The starting design was an 81-residue minibinder that lay with its second and third helices against a largely helical target, the RsbT co-antagonist protein RsbRD N-terminal domain-containing protein from Syntrophomonas.

Target sequence: MEATIYQTLYEKRQQVLSQWQSAAFDAYGGNIALLRNKPEGRFSNPVVYLIEKATGEIFDLLIKPENDQILTVSVNEICHLMAIQGSKPSRAISFIFALKQIIREELKDENGANYWAAEMVEIDKIIDEIGLLAFDIYSDCRAEICDLKVSEIKRMYGRDAG

Starting binder sequence: PTAFERLLAQVKAELIKRVGDDDDPIMVGMAIAGEIVEDYKKENPGVTEDEAFRIIIRLMIKLLPLVARIQREQEEKRAAQ

Modelled complex:
């Protein structure tokens, strides 16, 4: 049984996710560092729950050799969460691309060489596809929020409803 | 009204009651949505944990026009001092 990049990344799951989740929390913004203490209550902190769940799901699907429609659900969830804060797309979804370097740093040996450098090309392509999906979903979320705000303004000033 | 519409009305009413001048309406709204969806899940055992979190996020997105109004009012009060 030969080791694969995916088996290697599975073994490094905690190290990669710890760094990637930190990047996702930073992208969400606010005083999120205090929220990283992962409070107990199930619904007491939806931000922490959803970031941890979605990044874990996306990473696990990234490293499994499976055809994958479930990825869209996970990306959709984290994009909707990010949209609540209203940041620019570049701030809100850039953490997805940070995963490329996080993986590269974890795959480096003691000399700075990456045995898996050739295999990283395919992983880069998958991460780019995830980033493009997130851009589309996030853009749609922001448009919906804008429409809701416009509709509320019209309702307030058009109160002669018919 | 739909179940979602009832939950949204409850969250809006509770946010207006509970938000103070120095509170972050997004954080207060998130806590309220969590409380209300927890009760909803208890009354509707077929609702999964994942579905409950999706309802919370959808409620928050629909709450954002009210959040924006509250934020404007908070800023106006600070500017008047």
């Amino acid at each position: 049984m030969e080791a694969t990049i995916y088996q290697t990344l599975y073994e490094k799951r905690q190290q990669v996710l710890s760094q990637w989740q930190s990047a996702a929390f930073d992208a969400y913004g606010g005083n999120i560092a205090l929220l990283r203490n992962k409070p107990e209550g199930r619904f007491s902190n939806p931000v922490v729950y959803l970031i941890e769940k979605a990044t874990g799901e996306i990473f696990d699907l990234l490293i499994k050799p499976e055809n994958d429609q479930i990825l869209t659900v996970s990306v959709n969830e984290i994009c909707h969460l990010m949209a609540i804060q209203g940041s620019k797309p570049s701030r809100a979804i850039s953490f997805i691309f940070a995963l490329k370097q996080i993986i590269r740093e974890e795959l480096k040996d003691e000399n700075g060489a990456n045995y898996w450098a050739a295999e990283m090309v395919e992983i880069d392509k998958i991460i780019d596809e995830i980033g493009l999906l997130a851009f589309d979903i996030y853009s749609d979320c922001r448009a919906e929020i804008c429409d809701l705000k416009v509709s509320e303004i019209k309702r307030m000033y058009g109160r002669d409803a018919g | 009204p739909t179940a979602f519409e009832r939950l949204l009305a409850q969250v809006k009413a509770e946010l207006i009651k509970r938000v103070g001048d120095d509170d972050d309406p997004i954080m207060v709204g998130m806590a309220i949505a969590g409380e209300i969806v927890e009760d909803y899940k208890k009354e509707n055992p077929g609702v999964t944990e994942d579905e409950a979190f999706r309802i919370i996020i959808r409620l928050m997105i629909k709450l954002l026009p009210l959040v924006a109004r509250i934020q404007r009012e908070q800023e106006e009060k600070r500017a008047a001092q």

The binder's third helix made most of the contacts. Its Phe53 sat among the target's Arg42, Phe43, Pro46, Tyr49 and Leu50, and the stretch from Ile57 to Pro65 ran past the target's His80 and Ile84 toward Leu148. The second helix covered the target's Phe43 and Pro46.

All structures and binding outcomes here were computed, and none was measured. Each candidate carried one edit to the incumbent, the best design up to that point.

## Candidate 1: position 49

The first edit took the binder's glutamate 49 to alanine, removing a side chain that formed a salt bridge with the target's Arg42. Predicted binding was on par with the incumbent's, and the starting design stayed. Alanine only grazed the target's Phe43, so the bridge seemed dispensable, as ion pairs that compete with water often are.

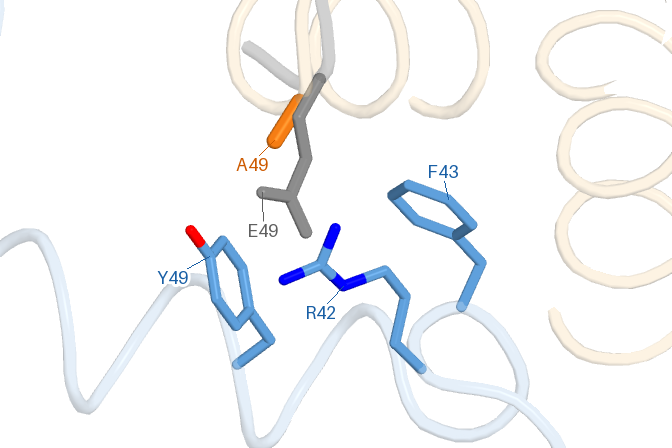
Glutamate 49 to alanine, with the old side chain in gray, the new one in orange, and the target's Arg42, Phe43 and Tyr49 in blue. Throughout, dashed lines are the polar contacts of just the one model drawn; a bond that most other predictions lack is treated as absent in the text.

## Candidate 2: position 57

This candidate changed isoleucine 57 to methionine. The isoleucine had nestled among the target's Leu50, His80, Leu81 and Ile84. The predicted effect on binding was unfavorable. Methionine kept the leucines but lost His80 and Ile84, and the binder's Arg54 lost its salt bridge to the target's Glu77. A flexible, unbranched chain probably filled this site less well.

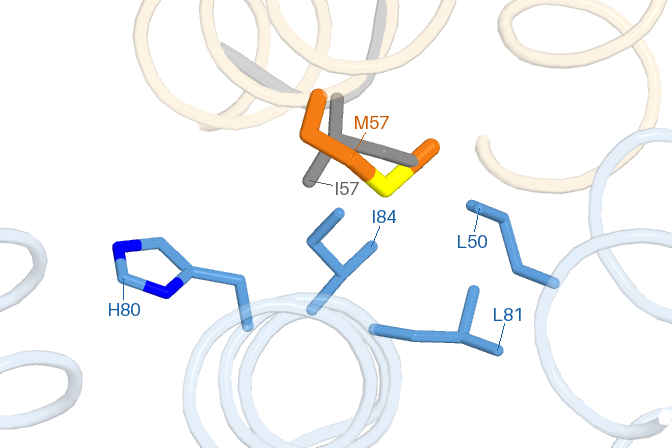
Isoleucine 57 to methionine, with the target's Leu50, His80, Leu81 and Ile84.

## Candidate 3: position 61

Isoleucine 61 to lysine replaced a residue resting on the target's His80 and Ile145. In the model, this made the binder inferior to the incumbent. Lysine gained a hydrogen bond to His80 and a salt bridge to the target's Glu144, but left Ile145. The polar gains apparently did not repay the loss of hydrophobic packing.

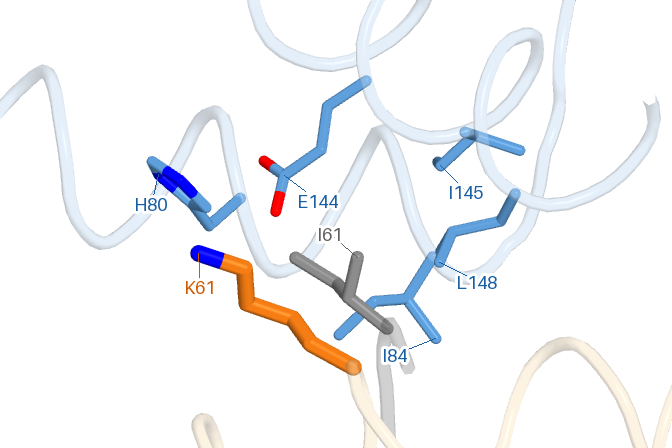
Isoleucine 61 to lysine, with the target's His80, Glu144 and Ile145.

## Candidate 4: position 60

The binder's Met60 lay against the target's Ile84, and the edit was methionine 60 to tyrosine. This variant was predicted to bind far less avidly than the incumbent. No reliable binding arrangement emerged, leaving no contacts to interpret. One possibility is that the rigid ring lacked room.

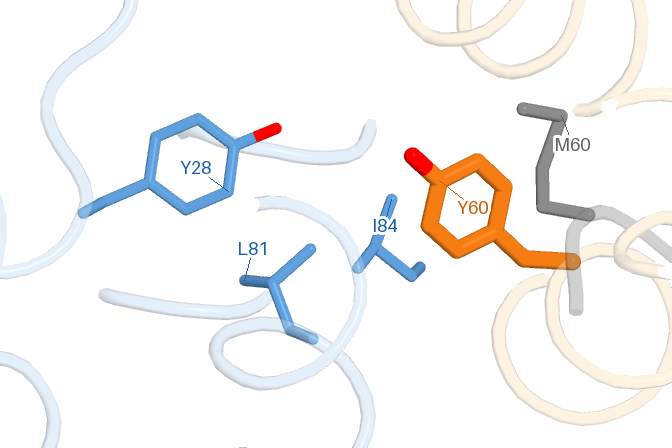
Methionine 60 to tyrosine, with the target's Tyr28, Leu81 and Ile84.

## Candidate 5: position 57

Isoleucine 57 to tyrosine altered the residue seated among the target's Leu50, His80, Leu81 and Ile84. The computed outcome was a steep decline in binding. Tyrosine touched His80 and Ile84 but neither leucine, and the binder shifted, bringing its Asp50 near the like-charged Glu77 of the target. Together with the methionine result, this suggested a site suited to a compact, branched shape.

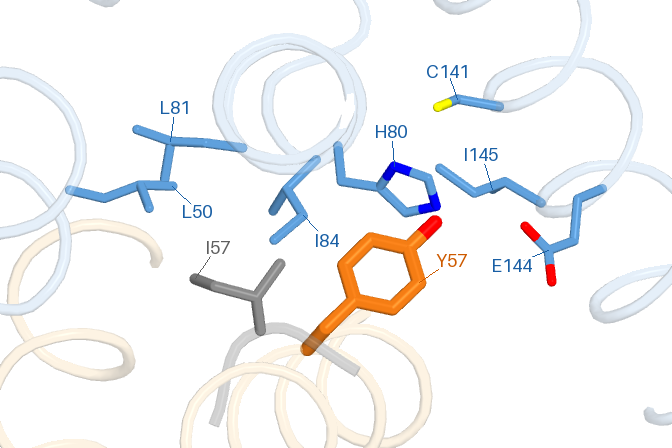
Isoleucine 57 to tyrosine, with the target's Leu50, His80, Leu81 and Ile84.

## Candidate 6: position 50

The binder's Asp50 made a hydrogen bond to the target's Tyr49 and a salt bridge to its Lys53. Following the edit of aspartate 50 to tryptophan, predicted binding was essentially unaltered, and the incumbent stayed. The ring lay against the target's Lys53 and Glu77, and its broad surface may have compensated for the lost polar bonds.

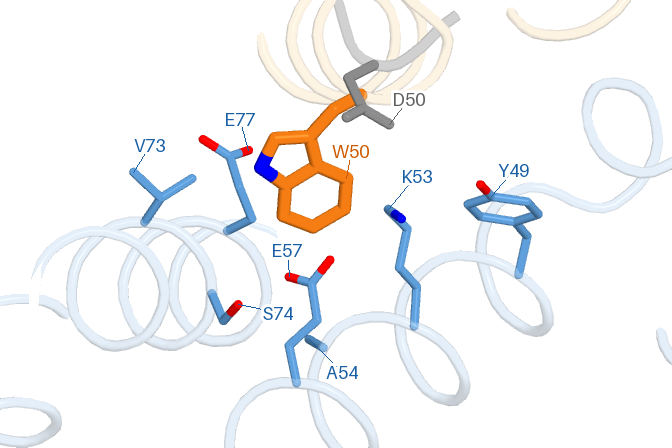
Aspartate 50 to tryptophan, with the target's Tyr49, Lys53 and Glu77.

## Candidate 7: position 50

Aspartate 50 to leucine removed the same bonds to the target's Tyr49 and Lys53. Predicted binding was worse than the incumbent's. Leucine touched only Lys53, while the binder's Phe53 slipped off the target's Arg42 and its Ile61 off His80. Leucine perhaps offered too little surface to compensate as tryptophan had.

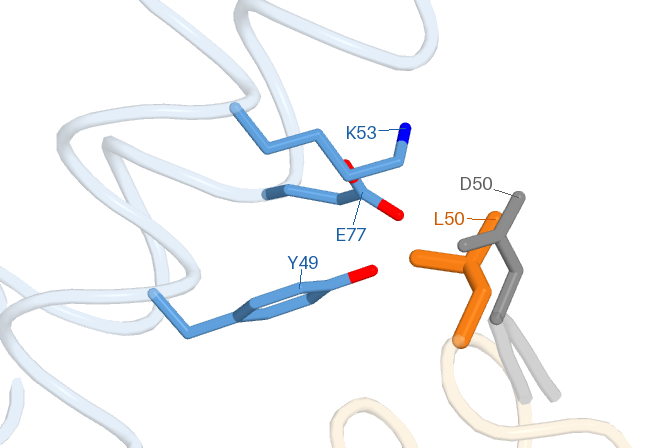
Aspartate 50 to leucine, with the target's Tyr49, Lys53 and Glu77.

## Candidate 8: position 38

Glutamate 38 to lysine reversed a charge on the binder's second helix, where the side chain leaned on the target's Phe43. The computed effect on binding was favorable, and this candidate became the incumbent.

Lysine still leaned on Phe43. The binder's Met30 now reached the target's Val47, although its Asp50 lost the hydrogen bond to Tyr49. An aromatic face generally suits a positive neighbor better than a negative one, which may have helped, but the contacts alone did not settle the cause.

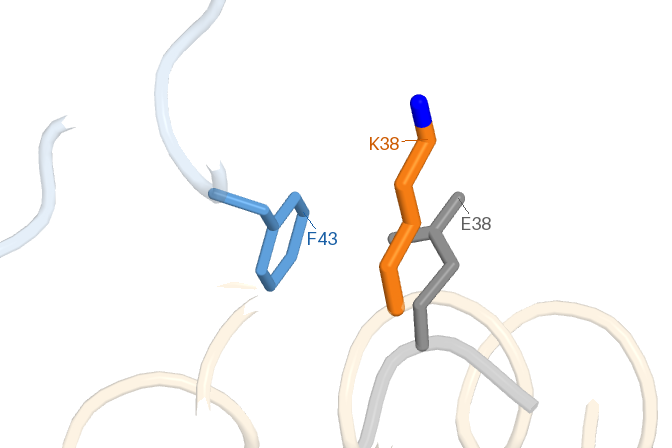
Glutamate 38 to lysine, with the target's Phe43.

## Candidate 9: position 24

With Lys38 carried forward, the next edit was aspartate 24 to leucine, in a binder loop that only brushed the target's Asn31. This left the binder far inferior to the incumbent in predicted binding. Leucine made no lasting contact with the target, and so small a change in contacts did not explain the drop. The aspartate may have supported the loop or the start of the second helix.

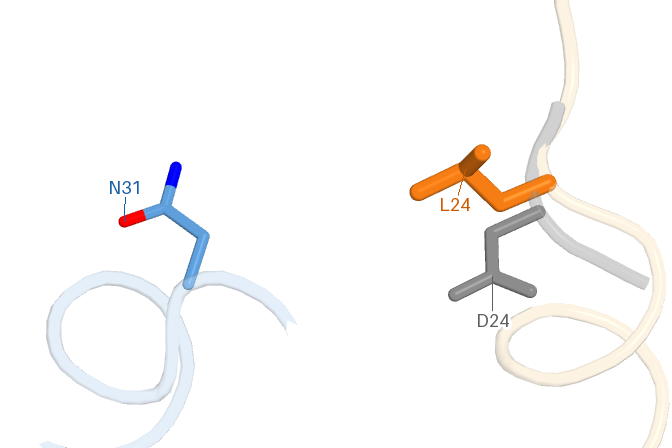
Aspartate 24 to leucine, with the target's Asn31.

## Candidate 10: position 49

Glutamate 49 to aspartate shortened a side chain that, in this incumbent, paired with the target's Arg42 and hydrogen-bonded to its Tyr49. The variant was expected to bind about as well as the incumbent, which was retained. Aspartate kept the salt bridge but not the hydrogen bond. As with alanine, little seemed to depend on this position.

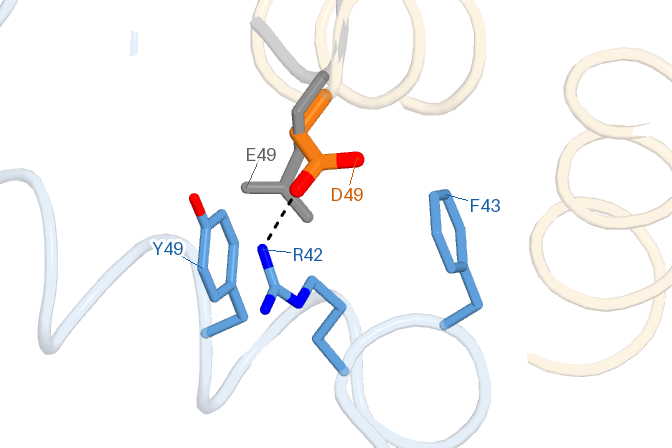
Glutamate 49 to aspartate, with the target's Arg42, Phe43 and Tyr49.

## Candidate 11: position 61

This candidate took isoleucine 61 to tyrosine, at a point when the isoleucine packed only against the target's His80. The modelled outcome was an improvement in binding, and the design with Lys38 and Tyr61 became the incumbent.

Tyrosine hydrogen-bonded to the backbone of the target's His80 and packed against His80, Ile84, Glu144, Ile145 and Leu148, though the binder's Arg54 lost its bridge to Glu77. The ring probably filled space that isoleucine had left open. Unlike lysine, it added a polar bond along with broad hydrophobic contact.

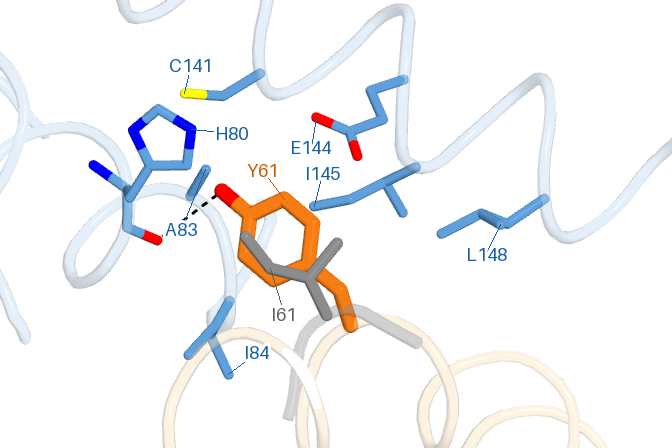
Isoleucine 61 to tyrosine, with the target's His80, Ile84, Glu144, Ile145 and Leu148.

## Candidate 12: position 61

Tyrosine 61 to serine kept a hydroxyl but removed the ring lying between the target's His80 and Leu148. Following this edit, predicted binding was sharply reduced. Serine made only glancing contact with the target's Ile84 and Leu148, and the backbone hydrogen bond disappeared. The site evidently called for tyrosine's bulk and reach.

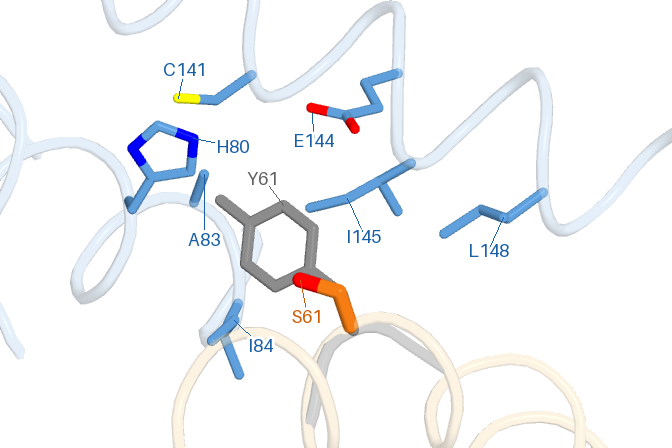
Tyrosine 61 to serine, with the target's His80, Ile84 and Leu148.

## Candidate 13: position 64

Leucine 64 to glutamate put a charge where the binder met the target's Ile84 and Ile145. Computed binding was worse than the incumbent's. Glutamate kept Ile145 and formed a salt bridge with the target's Lys149, but lost Ile84, and the binder's Pro65 came away from Lys149. Again, an ion pair seemed a poor exchange for hydrophobic packing.

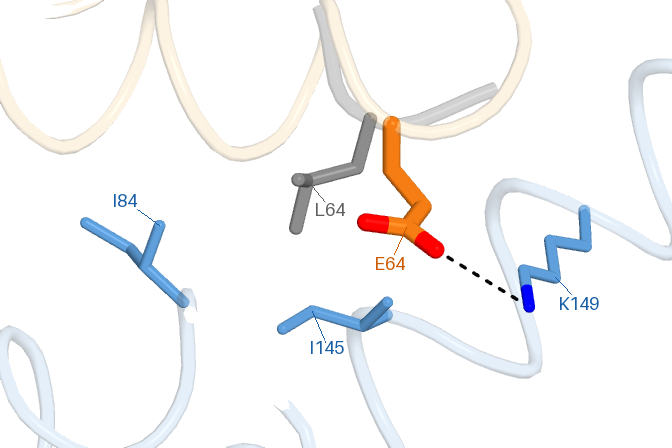
Leucine 64 to glutamate, with the target's Ile84, Ile145 and Lys149.

## Candidate 14: position 34

Glycine 34 to valine added a side chain where the second helix just skimmed the target's Phe43 and Pro46. The predicted effect on binding was unfavorable. Valine touched the target's Ser44 and Pro46, but the binder's Met30 lost Val47 and its Asp50 lost the bridge to Lys53. The added bulk may have hindered the helix's close approach.

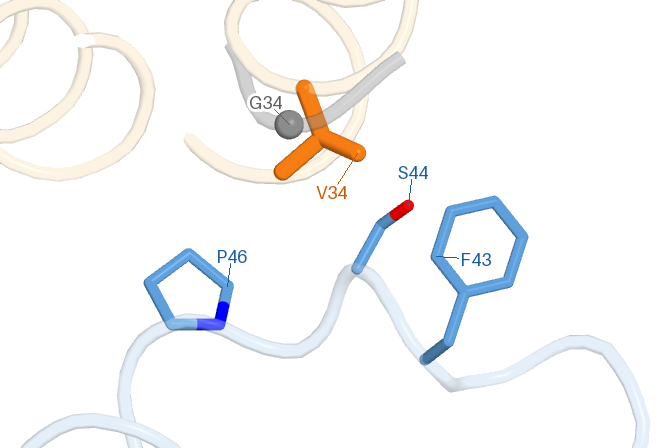
Glycine 34 to valine, with the target's Phe43, Ser44 and Pro46.

## Candidate 15: position 60

Methionine 60 to glutamine placed a polar side chain of similar size at the contact with the target's Ile84. This left the binder on par with the incumbent in predicted binding, and the methionine stayed. Glutamine still touched Ile84, although the binder's Ile26 and Leu64 no longer did. Given the tyrosine result, a slim, flexible shape seemed to matter more here than polarity.

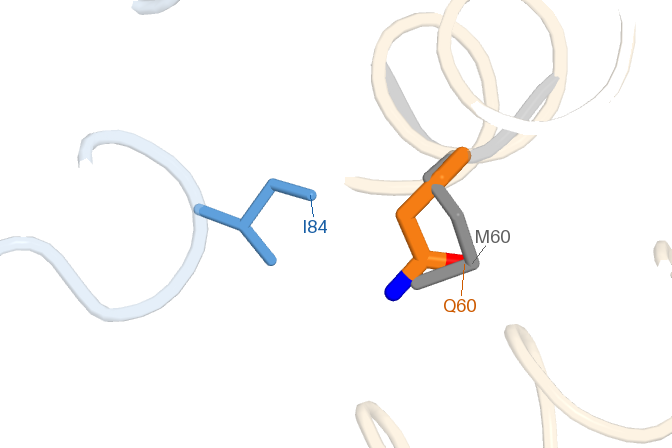
Methionine 60 to glutamine, with the target's Ile84.

## Candidate 16: position 30

Methionine 30 to lysine changed a residue resting on the target's Pro46 and Val47. The variant was predicted to bind much less avidly than the incumbent. Lysine kept Pro46 but lost Val47, while the binder's Ile26 and Met27 lost the target's Gln85 and Leu35, respectively. Polar bonds regained by the binder's Asp50 and Arg54 did not compensate. A charge on this nonpolar patch was probably costly.

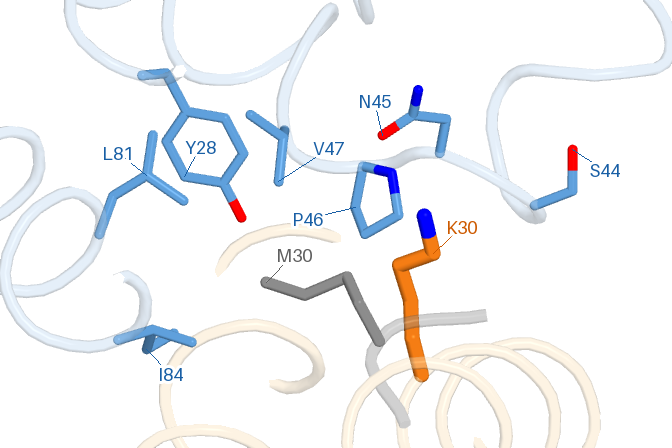
Methionine 30 to lysine, with the target's Pro46 and Val47.

## The resulting design

The best design overall was candidate 11, carrying glutamate 38 to lysine and isoleucine 61 to tyrosine. Its interface was modelled with confidence, and its predicted binding was far better than the starting design's.

Final binder sequence: PTAFERLLAQVKAELIKRVGDDDDPIMVGMAIAGEIVKDYKKENPGVTEDEAFRIIIRLMYKLLPLVARIQREQEEKRAAQ

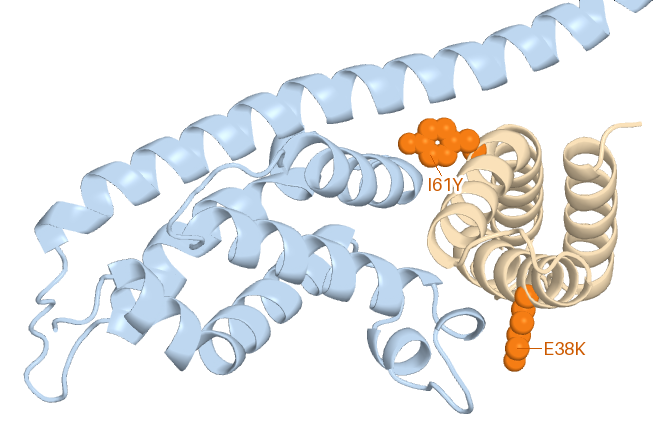
The final complex, with the target in pale blue, the binder in pale orange, and the changed side chains, Lys38 and Tyr61, as orange spheres.

## What the target wanted

The predictions favored well-fitted hydrophobic packing. On the binder, that meant a compact isoleucine at 57 against the target's Leu50 and His80, tyrosine at 61 reaching the backbone of His80, leucine at 64 on Ile84 and Ile145, and methionine at 30 on Pro46 and Val47. The binder's Phe53 and Pro65 also packed broadly, but were never varied.

Beside the target's Phe43, the predictions preferred lysine to glutamate at binder position 38. Position 60 accepted slim methionine or glutamine, position 49 tolerated alanine or aspartate, and position 50 accepted tryptophan but not leucine.

They argued against lysine at 30 or 61, glutamate at 64, serine at 61, methionine at 57, and tyrosine at 57 or 60. They also favored leaving the binder's Gly34 and Asp24 alone, even though both had scarcely touched the target.